# A minibinder on the sheet of SecB

The surface covered by this minibinder was a stretch of β-sheet and its adjoining loops on SecB, the protein-export chaperone of Gammaproteobacteria. Hydrophobic side chains lay beside a cluster of mixed charges, with an acidic loop nearby.

Target sequence: MSEEKATYKYHPIQLRDVKVLELFISANLGCTSAQDSDCDVESSEFGFYHTHSKYNEEAKSFIVKVAAVVGREDREEEPTTEFDLRVELLGVFEVDEEKFPMEHIEAFASKNAPLIMYPYLREQVYSLTTRAGFDSTVLPLFEVPAFKLKK

Starting binder, 65 residues: SRYLFRRAARVMRKQGEVLQVYAKPIMGNYDYNVRYRDKKSGRVMEMKYIAEDDDEFIRKLRQEQ

In silico complex, binder last:
Amino acid sequence: MSEEKATYKYHPIQLRDVKVLELFISANLGCTSAQDSDCDVESSEFGFYHTHSKYNEEAKSFIVKVAAVVGREDREEEPTTEFDLRVELLGVFEVDEEKFPMEHIEAFASKNAPLIMYPYLREQVYSLTTRAGFDSTVLPLFEVPAFKLKK
Amino acid sequence: SRYLFRRAARVMRKQGEVLQVYAKPIMGNYDYNVRYRDKKSGRVMEMKYIAEDDDEFIRKLRQEQ
């Protein structure tokens, strides 16, 4: 068996910090779906939300907030899942303006950066559901176009 | 503020009734939150935007309408 050191060129935009803004899970003991033994999370019941700042030219950075939501957002609704969950994370991105084509910064912040943050949401959801004693929940992979980095 | 609330309510008039607008500072920006009663569903919903100031927030909100 052999292994090889992988050598990759670093991206001109780097994720420098990830902060937790909210970790919330609340059990729905008595969920009406508990009569059905499959009170579980489906992809249609999972919410993925994101928002980002404008590029800060002085700091050469922008921030992105991502959220994962399972179950009810409106507590007056009847629960349909074993739990309600919300995870909010904040990412700080730094940009090397000499190497990144800055006409694409808004597209990166709105599209790429949330997807870069998504695995962090997945890990938090997995950890929270496991710690709370539910079946461990792994957020799904998103289908994205096959692509090469643009010049 | 009442001015920001009025601005948001006017922008969102076709989507629903704005109930609350508030913002929290976040690393040199503000995390703007709009709670509203959605006209189509009748449910209370929330939209969130990061912006440096009220003018940018209102521009973002308008673009989403």
């Amino acid at each position: 068996m052999s292994e090889e050191k992988a050598t990759y060129k670093y991206h001109p935009i780097q994720l420098r910090d990830v902060k937790v803004l909210e970790l919330f899970i609340s059990a729905n003991l008595g969920c009406t779906s508990a009569q059905d033994s499959d009170c579980d999370v489906e992809s249609s019941e999972f919410g993925f939300y994101h928002t980002h700042s404008k590029y800060n030219e002085e700091a050469k950075s922008f921030i992105v907030k991502v959220a994962a939501v399972v179950g009810r957002e409106d507590r007056e609704e009847e629960p349909t899942t074993e739990f309600d969950l919300r995870v909010e994370l904040l990412g700080v991105f730094e940009v090397d303006e000499e190497k990144f084509p800055m006409e694409h910064i808004e597209a990166f912040a709105s599209k790429n950066a949330p997807l870069i943050m998504y695995p962090y949401l997945r890990e938090q959801v997995y950890s929270l559901t496991t710690r709370a004693g539910f079946d461990s929940t792994v957020l799904p992979l998103f289908e994205v176009p096959a692509f090469k980095l643009k010049k | 503020s009442r001015y920001l609330f009025r601005r948001a309510a006017r922008v969102m008039r076709k989507q629903g009734e704005v109930l609350q607008v508030y913002a929290k500072p976040i690393m040199g920006n503000y995390d703007y939150n709009v709670r509203y009663r959605d006209k189509k569903s009748g449910r209370v919903m929330e939209m969130k935007y990061i912006a440096e100031d009220d003018d940018e927030f209102i521009r973002k909100l308008r673009q989403e309408q």

At the outset, binder I26 and M27 covered hydrophobic target residues including L21, I63 and L90. The binder's third strand met the target around T51, and its second helix lay against target K54.

All structures and binding outcomes here were predicted by computation, not measured. Each round applied one or more swaps to the best binder so far, called the parent.

## Round 1: Position 46

The first swap was E to R at position 46, on the third strand, where the glutamate had no consistent target partner. The variant's affinity was estimated to be close to the parent's, and the swap was not kept. The arginine lay near the like charge of target R86 and gained no favorable contact.

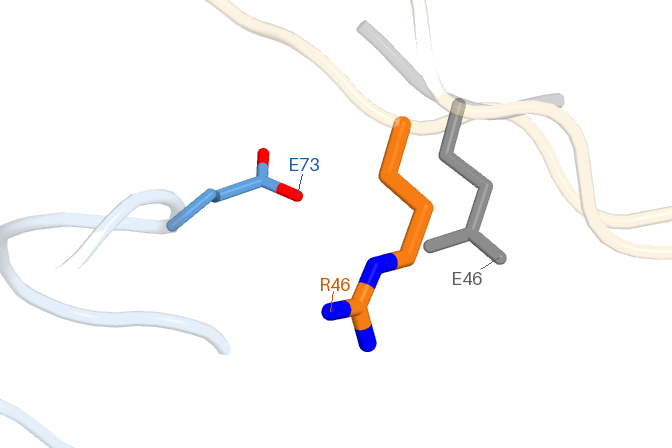
E to R at position 46, with the old side chain in gray, the new one in orange and target E73 in blue. In every panel, a dashed line is a polar contact in that particular model; a bond that most other predictions lack is treated as absent in the text.

## Round 2: Position 48

K to I at position 48 replaced a third-strand lysine that formed a salt bridge with target E88 but sat near the positive K65 and R86. Following this swap, predicted binding was greatly enhanced, and the variant became the parent.

The isoleucine rested against target Y49, H50, T51 and K65. Binder R35 gained a hydrogen bond to the backbone of target E73, and binder V44 a backbone hydrogen bond to target E77, although binder M27 left target L90 and binder E46 neared target E88. Relief of charge repulsion, perhaps helped by the new packing, probably outweighed the lost salt bridge.

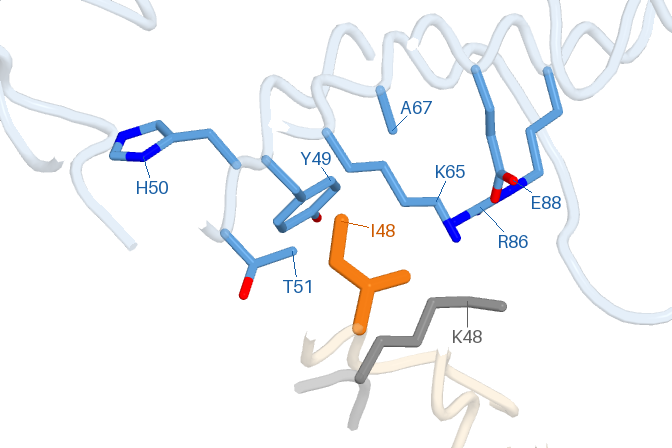
K to I at position 48, with target Y49, H50, T51, K65, A67, R86 and E88.

## Round 3: Position 35

R to L at position 35 replaced the second-strand arginine that bonded to the backbone of target E73. The prediction was that this variant bound far worse than the parent. Leucine found no lasting contact, and binder R43 lost its salt bridge to target E77. A short nonpolar side chain was probably unable to hold the acidic loop.

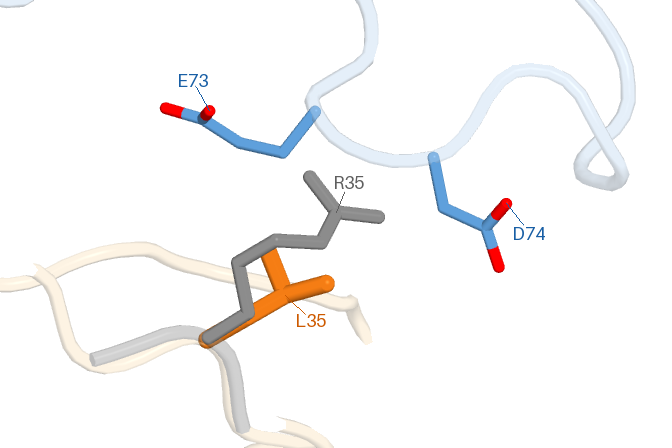
R to L at position 35, with target E73 and D74.

## Round 4: Positions 46 and 56

E to D at position 46 came with E to Q at position 56. Binder E46 had paired with target R86, near the acidic E73 and E88, while binder E56 leaned on target K54. Affinity was estimated to be far below the parent's.

Aspartate kept the salt bridge, but glutamine only grazed target K54, and binder R35, R43 and V44 lost their bonds to the acidic loop. Either swap could have been responsible.

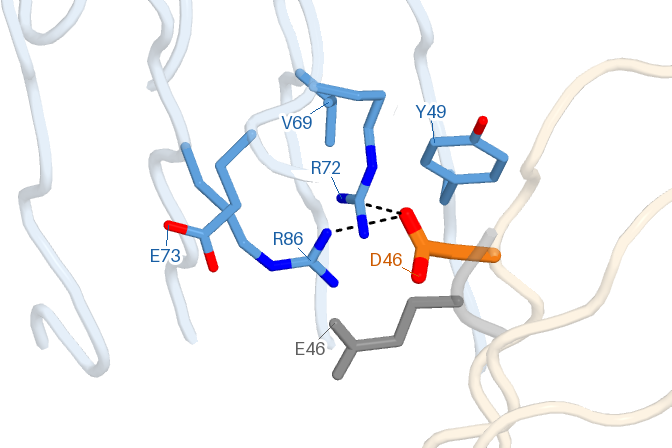
E to D at position 46, with target Y49, V69, R72, E73 and R86.

## Round 5: Positions 44 and 50

This round combined V to R at position 44 with I to S at position 50, both on the third strand. The valine had touched target E73 and D74, and the isoleucine target T51, H52, S53 and I63. They also made backbone hydrogen bonds to target E77 and T51, respectively.

Following these swaps, predicted binding was sharply reduced, and the binder could not be placed reliably. Lost nonpolar packing along the strand was a plausible cause, though neither swap was isolated.

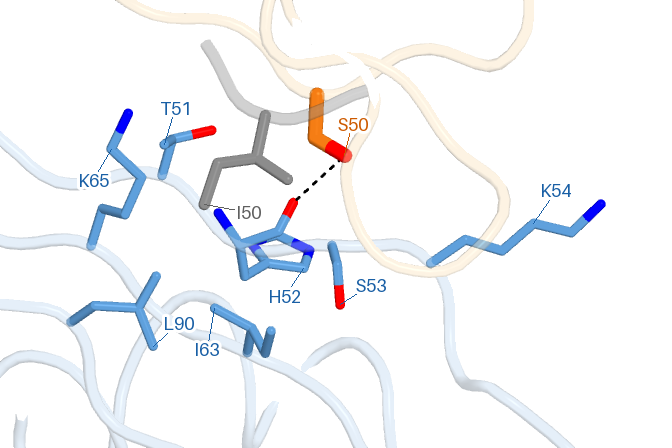
I to S at position 50, with target T51, H52, S53, K54, I63, K65 and L90.

## Round 6: Position 29

N to L at position 29 altered a second-strand residue that only brushed target S53 and I63. In the model, this variant bound much worse than the parent.

Leucine settled against target I63, binder M27 regained target L90, and binder N33 hydrogen-bonded to target K65, but binder V44 lost its backbone bond to target E77. The added packing may have shifted the binder at the expense of its hold on the loop.

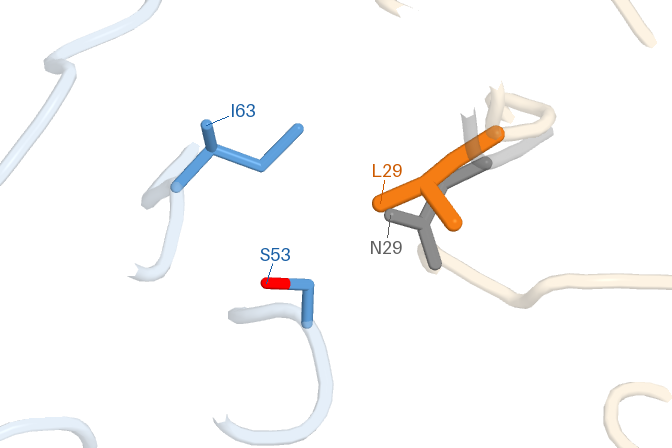
N to L at position 29, with target S53 and I63.

## Round 7: Positions 44 and 64

V to R at position 44 was paired with E to D at position 64. The valine had lain along the acidic loop, whereas the glutamate, on the second helix, had no regular contact. The variant's estimated affinity was lower than the parent's.

The arginine formed a salt bridge with target E76, but binder R35 lost its bond to target E73. Since the aspartate also stayed clear of the target, position 44 was the likelier, though unproven, cause.

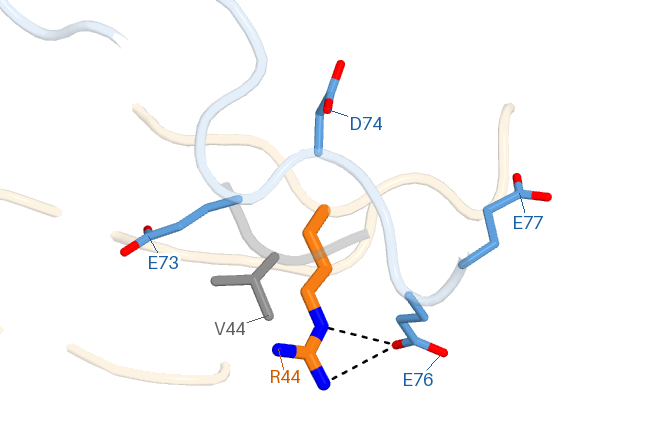
V to R at position 44, with target E73, D74, E76 and E77.

## Round 8: Position 29

N to I at position 29 put a β-branched side chain where asparagine had skimmed target S53 and I63. Following the swap, computed binding fell steeply, and no dependable arrangement of the complex emerged. Together with the leucine result, this suggested that the site tolerated a small polar residue better than a branched hydrophobic one.

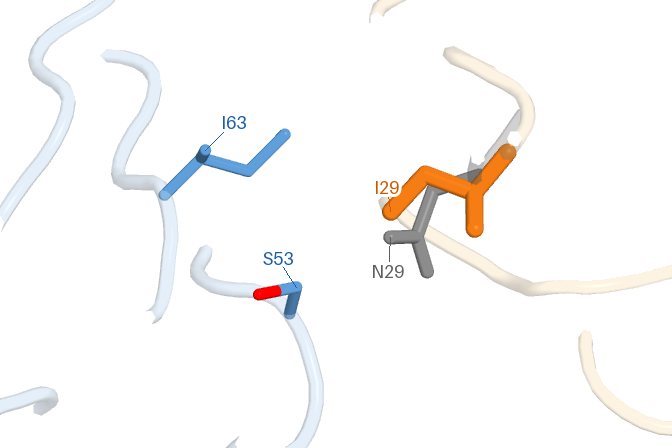
N to I at position 29, with target S53 and I63.

## Round 9: Positions 45 and 56

M to W at position 45 accompanied E to D at position 56. The third-strand methionine had scarcely reached target E73, and the glutamate had rested on target K54. This variant was expected to bind far worse than the parent.

Tryptophan made only glancing contact with target Y49, as did aspartate with target K54. Binder R35, R43 and V44 again lost their loop bonds. Added bulk, a shortened helix side chain or both may have unsettled the fit.

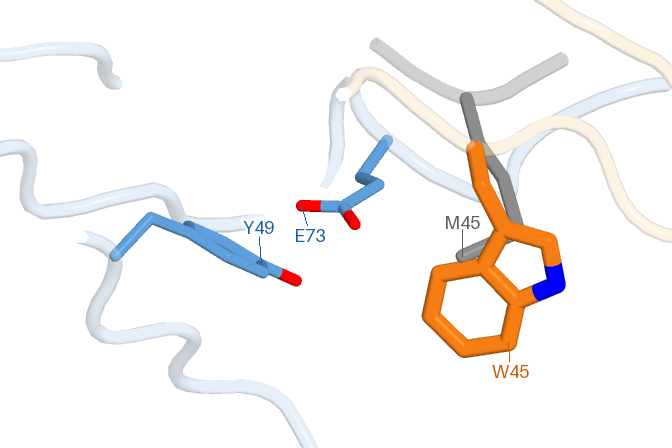
M to W at position 45, with target Y49 and E73.

## Round 10: Positions 37 and 43

The swaps were R to E at position 37 and R to H at position 43. Binder R37 had lightly touched target D74 and E77, and binder R43 had paired with that same glutamate. Estimated affinity was much lower than the parent's.

Histidine hydrogen-bonded to target D74, the new glutamate found no partner, and binder R35 and V44 lost their hydrogen bonds to the loop. Negative charge facing an acidic loop was a plausible liability, but it was not tested alone.

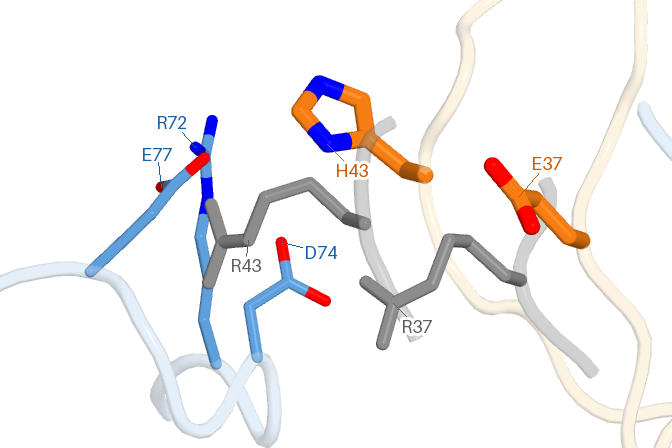
R to H at position 43 and R to E at position 37, with target R72, D74 and E77.

## Round 11: Positions 31 and 44

D to A at position 31 was combined with V to S at position 44. The second-strand aspartate had formed a salt bridge with target K65, near E88, and the valine had held the acidic loop. Following these swaps, predicted binding was greatly reduced, and the binder's placement was uncertain. Removing the charge pair, the valine's packing or both could have accounted for this.

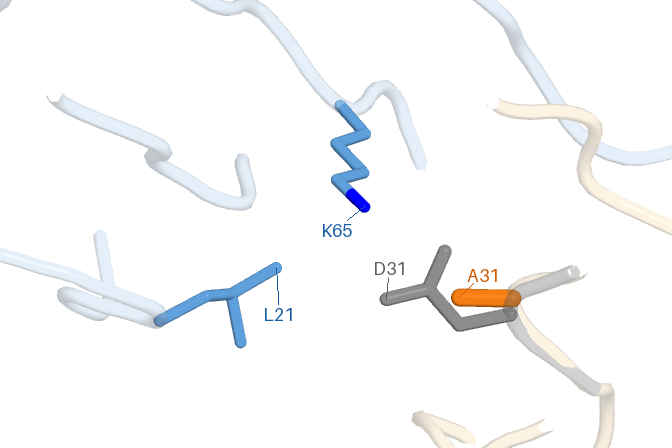
D to A at position 31, with the variant laid onto the parent's pose beside target L21 and K65.

## Round 12: Position 50

I to Y at position 50 enlarged the side chain seated among target T51, H52, S53 and I63. By prediction, the variant bound far worse than the parent, and it yielded no trustworthy bound structure. The site probably required a compact hydrophobic shape that tyrosine could not supply.

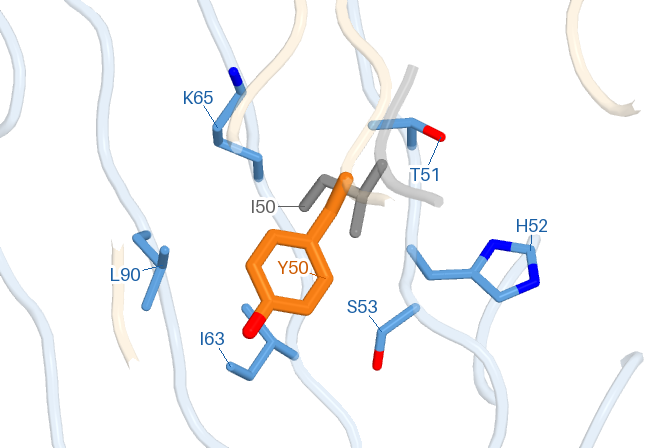
I to Y at position 50, with target T51, H52, S53, I63, K65 and L90.

## Round 13: Positions 46 and 48

E to R at position 46 came with I to G at position 48. The glutamate had paired with target R86 while lying near the acidic E73 and E88, and the isoleucine had covered target Y49, H50, T51 and K65. The variant's affinity was estimated to be higher than the parent's, and both swaps were carried forward.

The arginine formed salt bridges with target E22 and E73 and lay against R86 despite their like charge. Glycine hardly touched the target, and binder R35 traded its hydrogen bond to target E73 for packing. The same arginine had made little difference beside binder K48 in round 1, so a small, uncharged neighbor may have let it reach its partners.

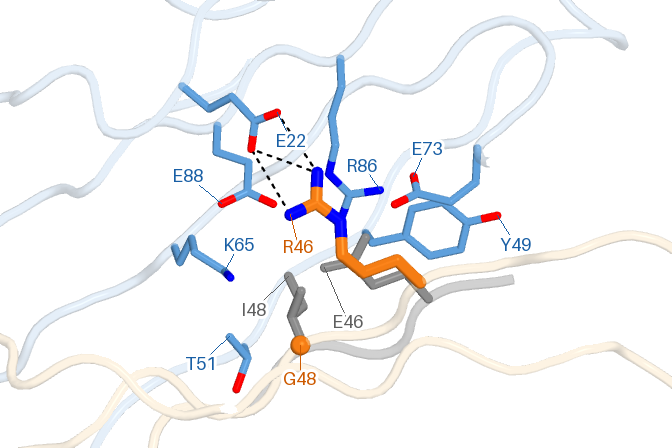
E to R at position 46 and I to G at position 48, with target E22, Y49, T51, K65, E73, R86 and E88.

## Round 14: Position 50

I to Q at position 50 introduced an amide where isoleucine still met target T51, H52, S53 and I63. Following this swap, modelled binding dropped far below the new parent's, and the complex could not be positioned with confidence. As with serine and tyrosine, a more polar residue of different shape seemed a poor substitute.

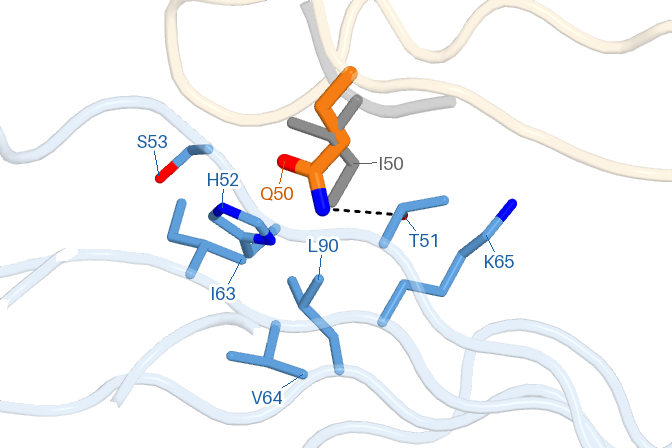
I to Q at position 50, with target T51, H52, S53, I63, V64, K65 and L90.

## Round 15: Positions 43 and 48

R to H at position 43 was joined by G to E at position 48. The arginine had paired with target E77, and the glycine had just reached target T51 and K65. The computed verdict was much weaker binding.

Histidine lay against target R72, while glutamate bridged to target K65 and R86 but approached the acidic E88. Binder R35 and R37 shifted to target D74 and E76, respectively, and binder V44 left target E73. Either charge at position 48 apparently met some repulsion, though the histidine may also have contributed.

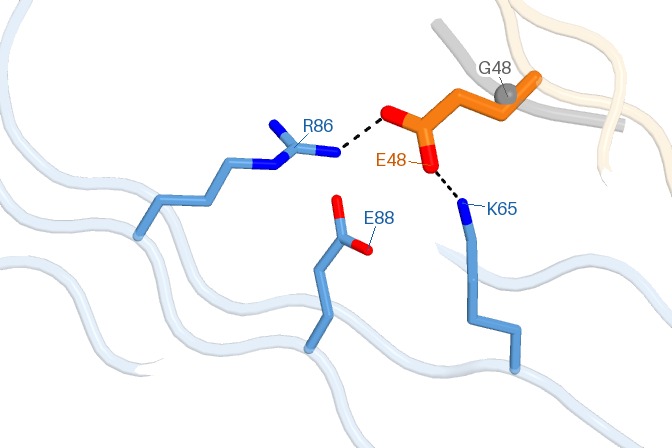
G to E at position 48, with target K65, R86 and E88.

## Round 16: Position 46

R to K at position 46 exchanged one positive residue for another beside target E22, E73 and R86. Affinity was estimated to be far lower than the parent's.

Lysine kept the salt bridge to target E22 but took E88 in place of E73. Binder R35 and V44 also lost their packing against target E73, and binder R37 its bridge to target E77. Arginine's longer reach and broad guanidinium group probably linked sheet and loop in a way that charge alone could not.

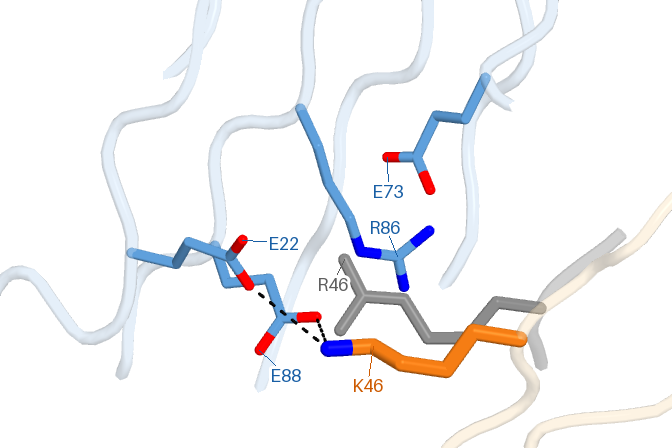
R to K at position 46, with target E22, E73, R86 and E88.

## Round 17: Positions 46 and 49

R to P at position 46 was made with Y to G at position 49. The arginine had bridged target E22 and E73, while the binder's tyrosine only grazed target T51. Following these swaps, predicted binding was strongly reduced.

Proline touched target Y49 and E73 without salt bridges, and glycine remained marginal to the interface. Both residues tend to destabilize β-strands, which may have compounded the loss of charge pairing.

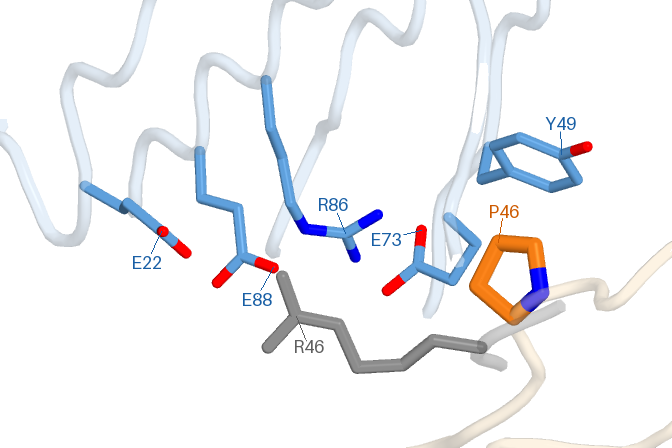
R to P at position 46, with target E22, Y49, E73, R86 and E88.

## Round 18: Position 43

R to L at position 43 replaced a third-strand arginine paired with target E77. This variant was predicted to bind about as well as the parent, which was retained. Leucine only brushed target E77, and binder R35 slipped off target E73. The salt bridge seemed dispensable, perhaps because binder R37 also paired with that glutamate.

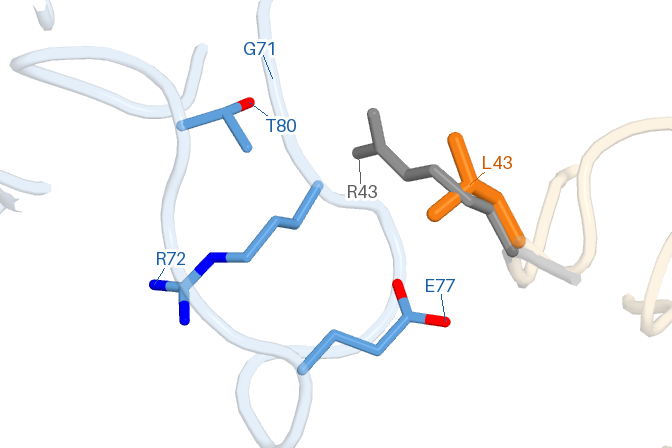
R to L at position 43, with target G71, R72, E77 and T80.

## What SecB wanted from a binder

The best design came from round 13. It differed from the start by E to R at position 46 and K to G at position 48, and was predicted to bind far better, through a confidently modelled interface.

Final binder: SRYLFRRAARVMRKQGEVLQVYAKPIMGNYDYNVRYRDKKSGRVMRMGYIAEDDDEFIRKLRQEQ

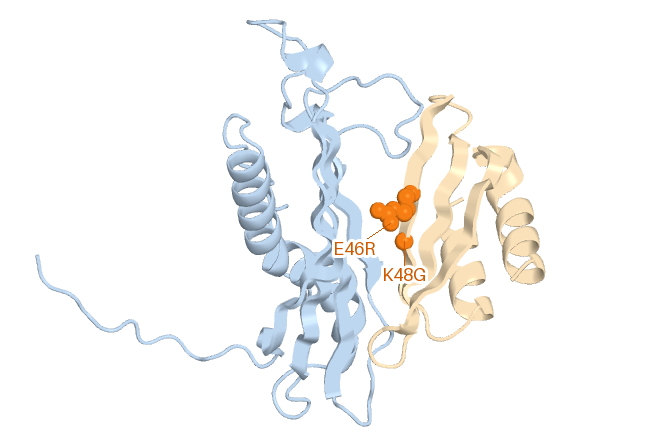
The whole final complex, with the target in pale blue, the binder in pale orange and the side chains that differ from the start as orange spheres.

The predictions favored isoleucine at binder position 50, set against target I63 and backbone-bonded to target T51. Binder I26 and M27 supplied further hydrophobic cover, although neither was varied. Among the mixed charges, the preferred arrangement was binder R46 reaching target E22 and E73, with an uncharged residue at position 48, glycine in the best design.

Along the acidic loop, the models favored binder R35, R37 and V44, while position 43 tolerated leucine. Elsewhere, binder D31 paired with target K65 and binder E56 rested on target K54. The evidence for positions 31, 37, 44 and 56 came only from paired swaps.

The predictions argued against polar or bulky replacements at position 50, branched hydrophobic residues at 29, leucine at 35, lysine for arginine at 46 and, probably, either charge at 48. New contacts repeatedly failed to raise predicted affinity when the binder's hold on the acidic loop loosened at the same time.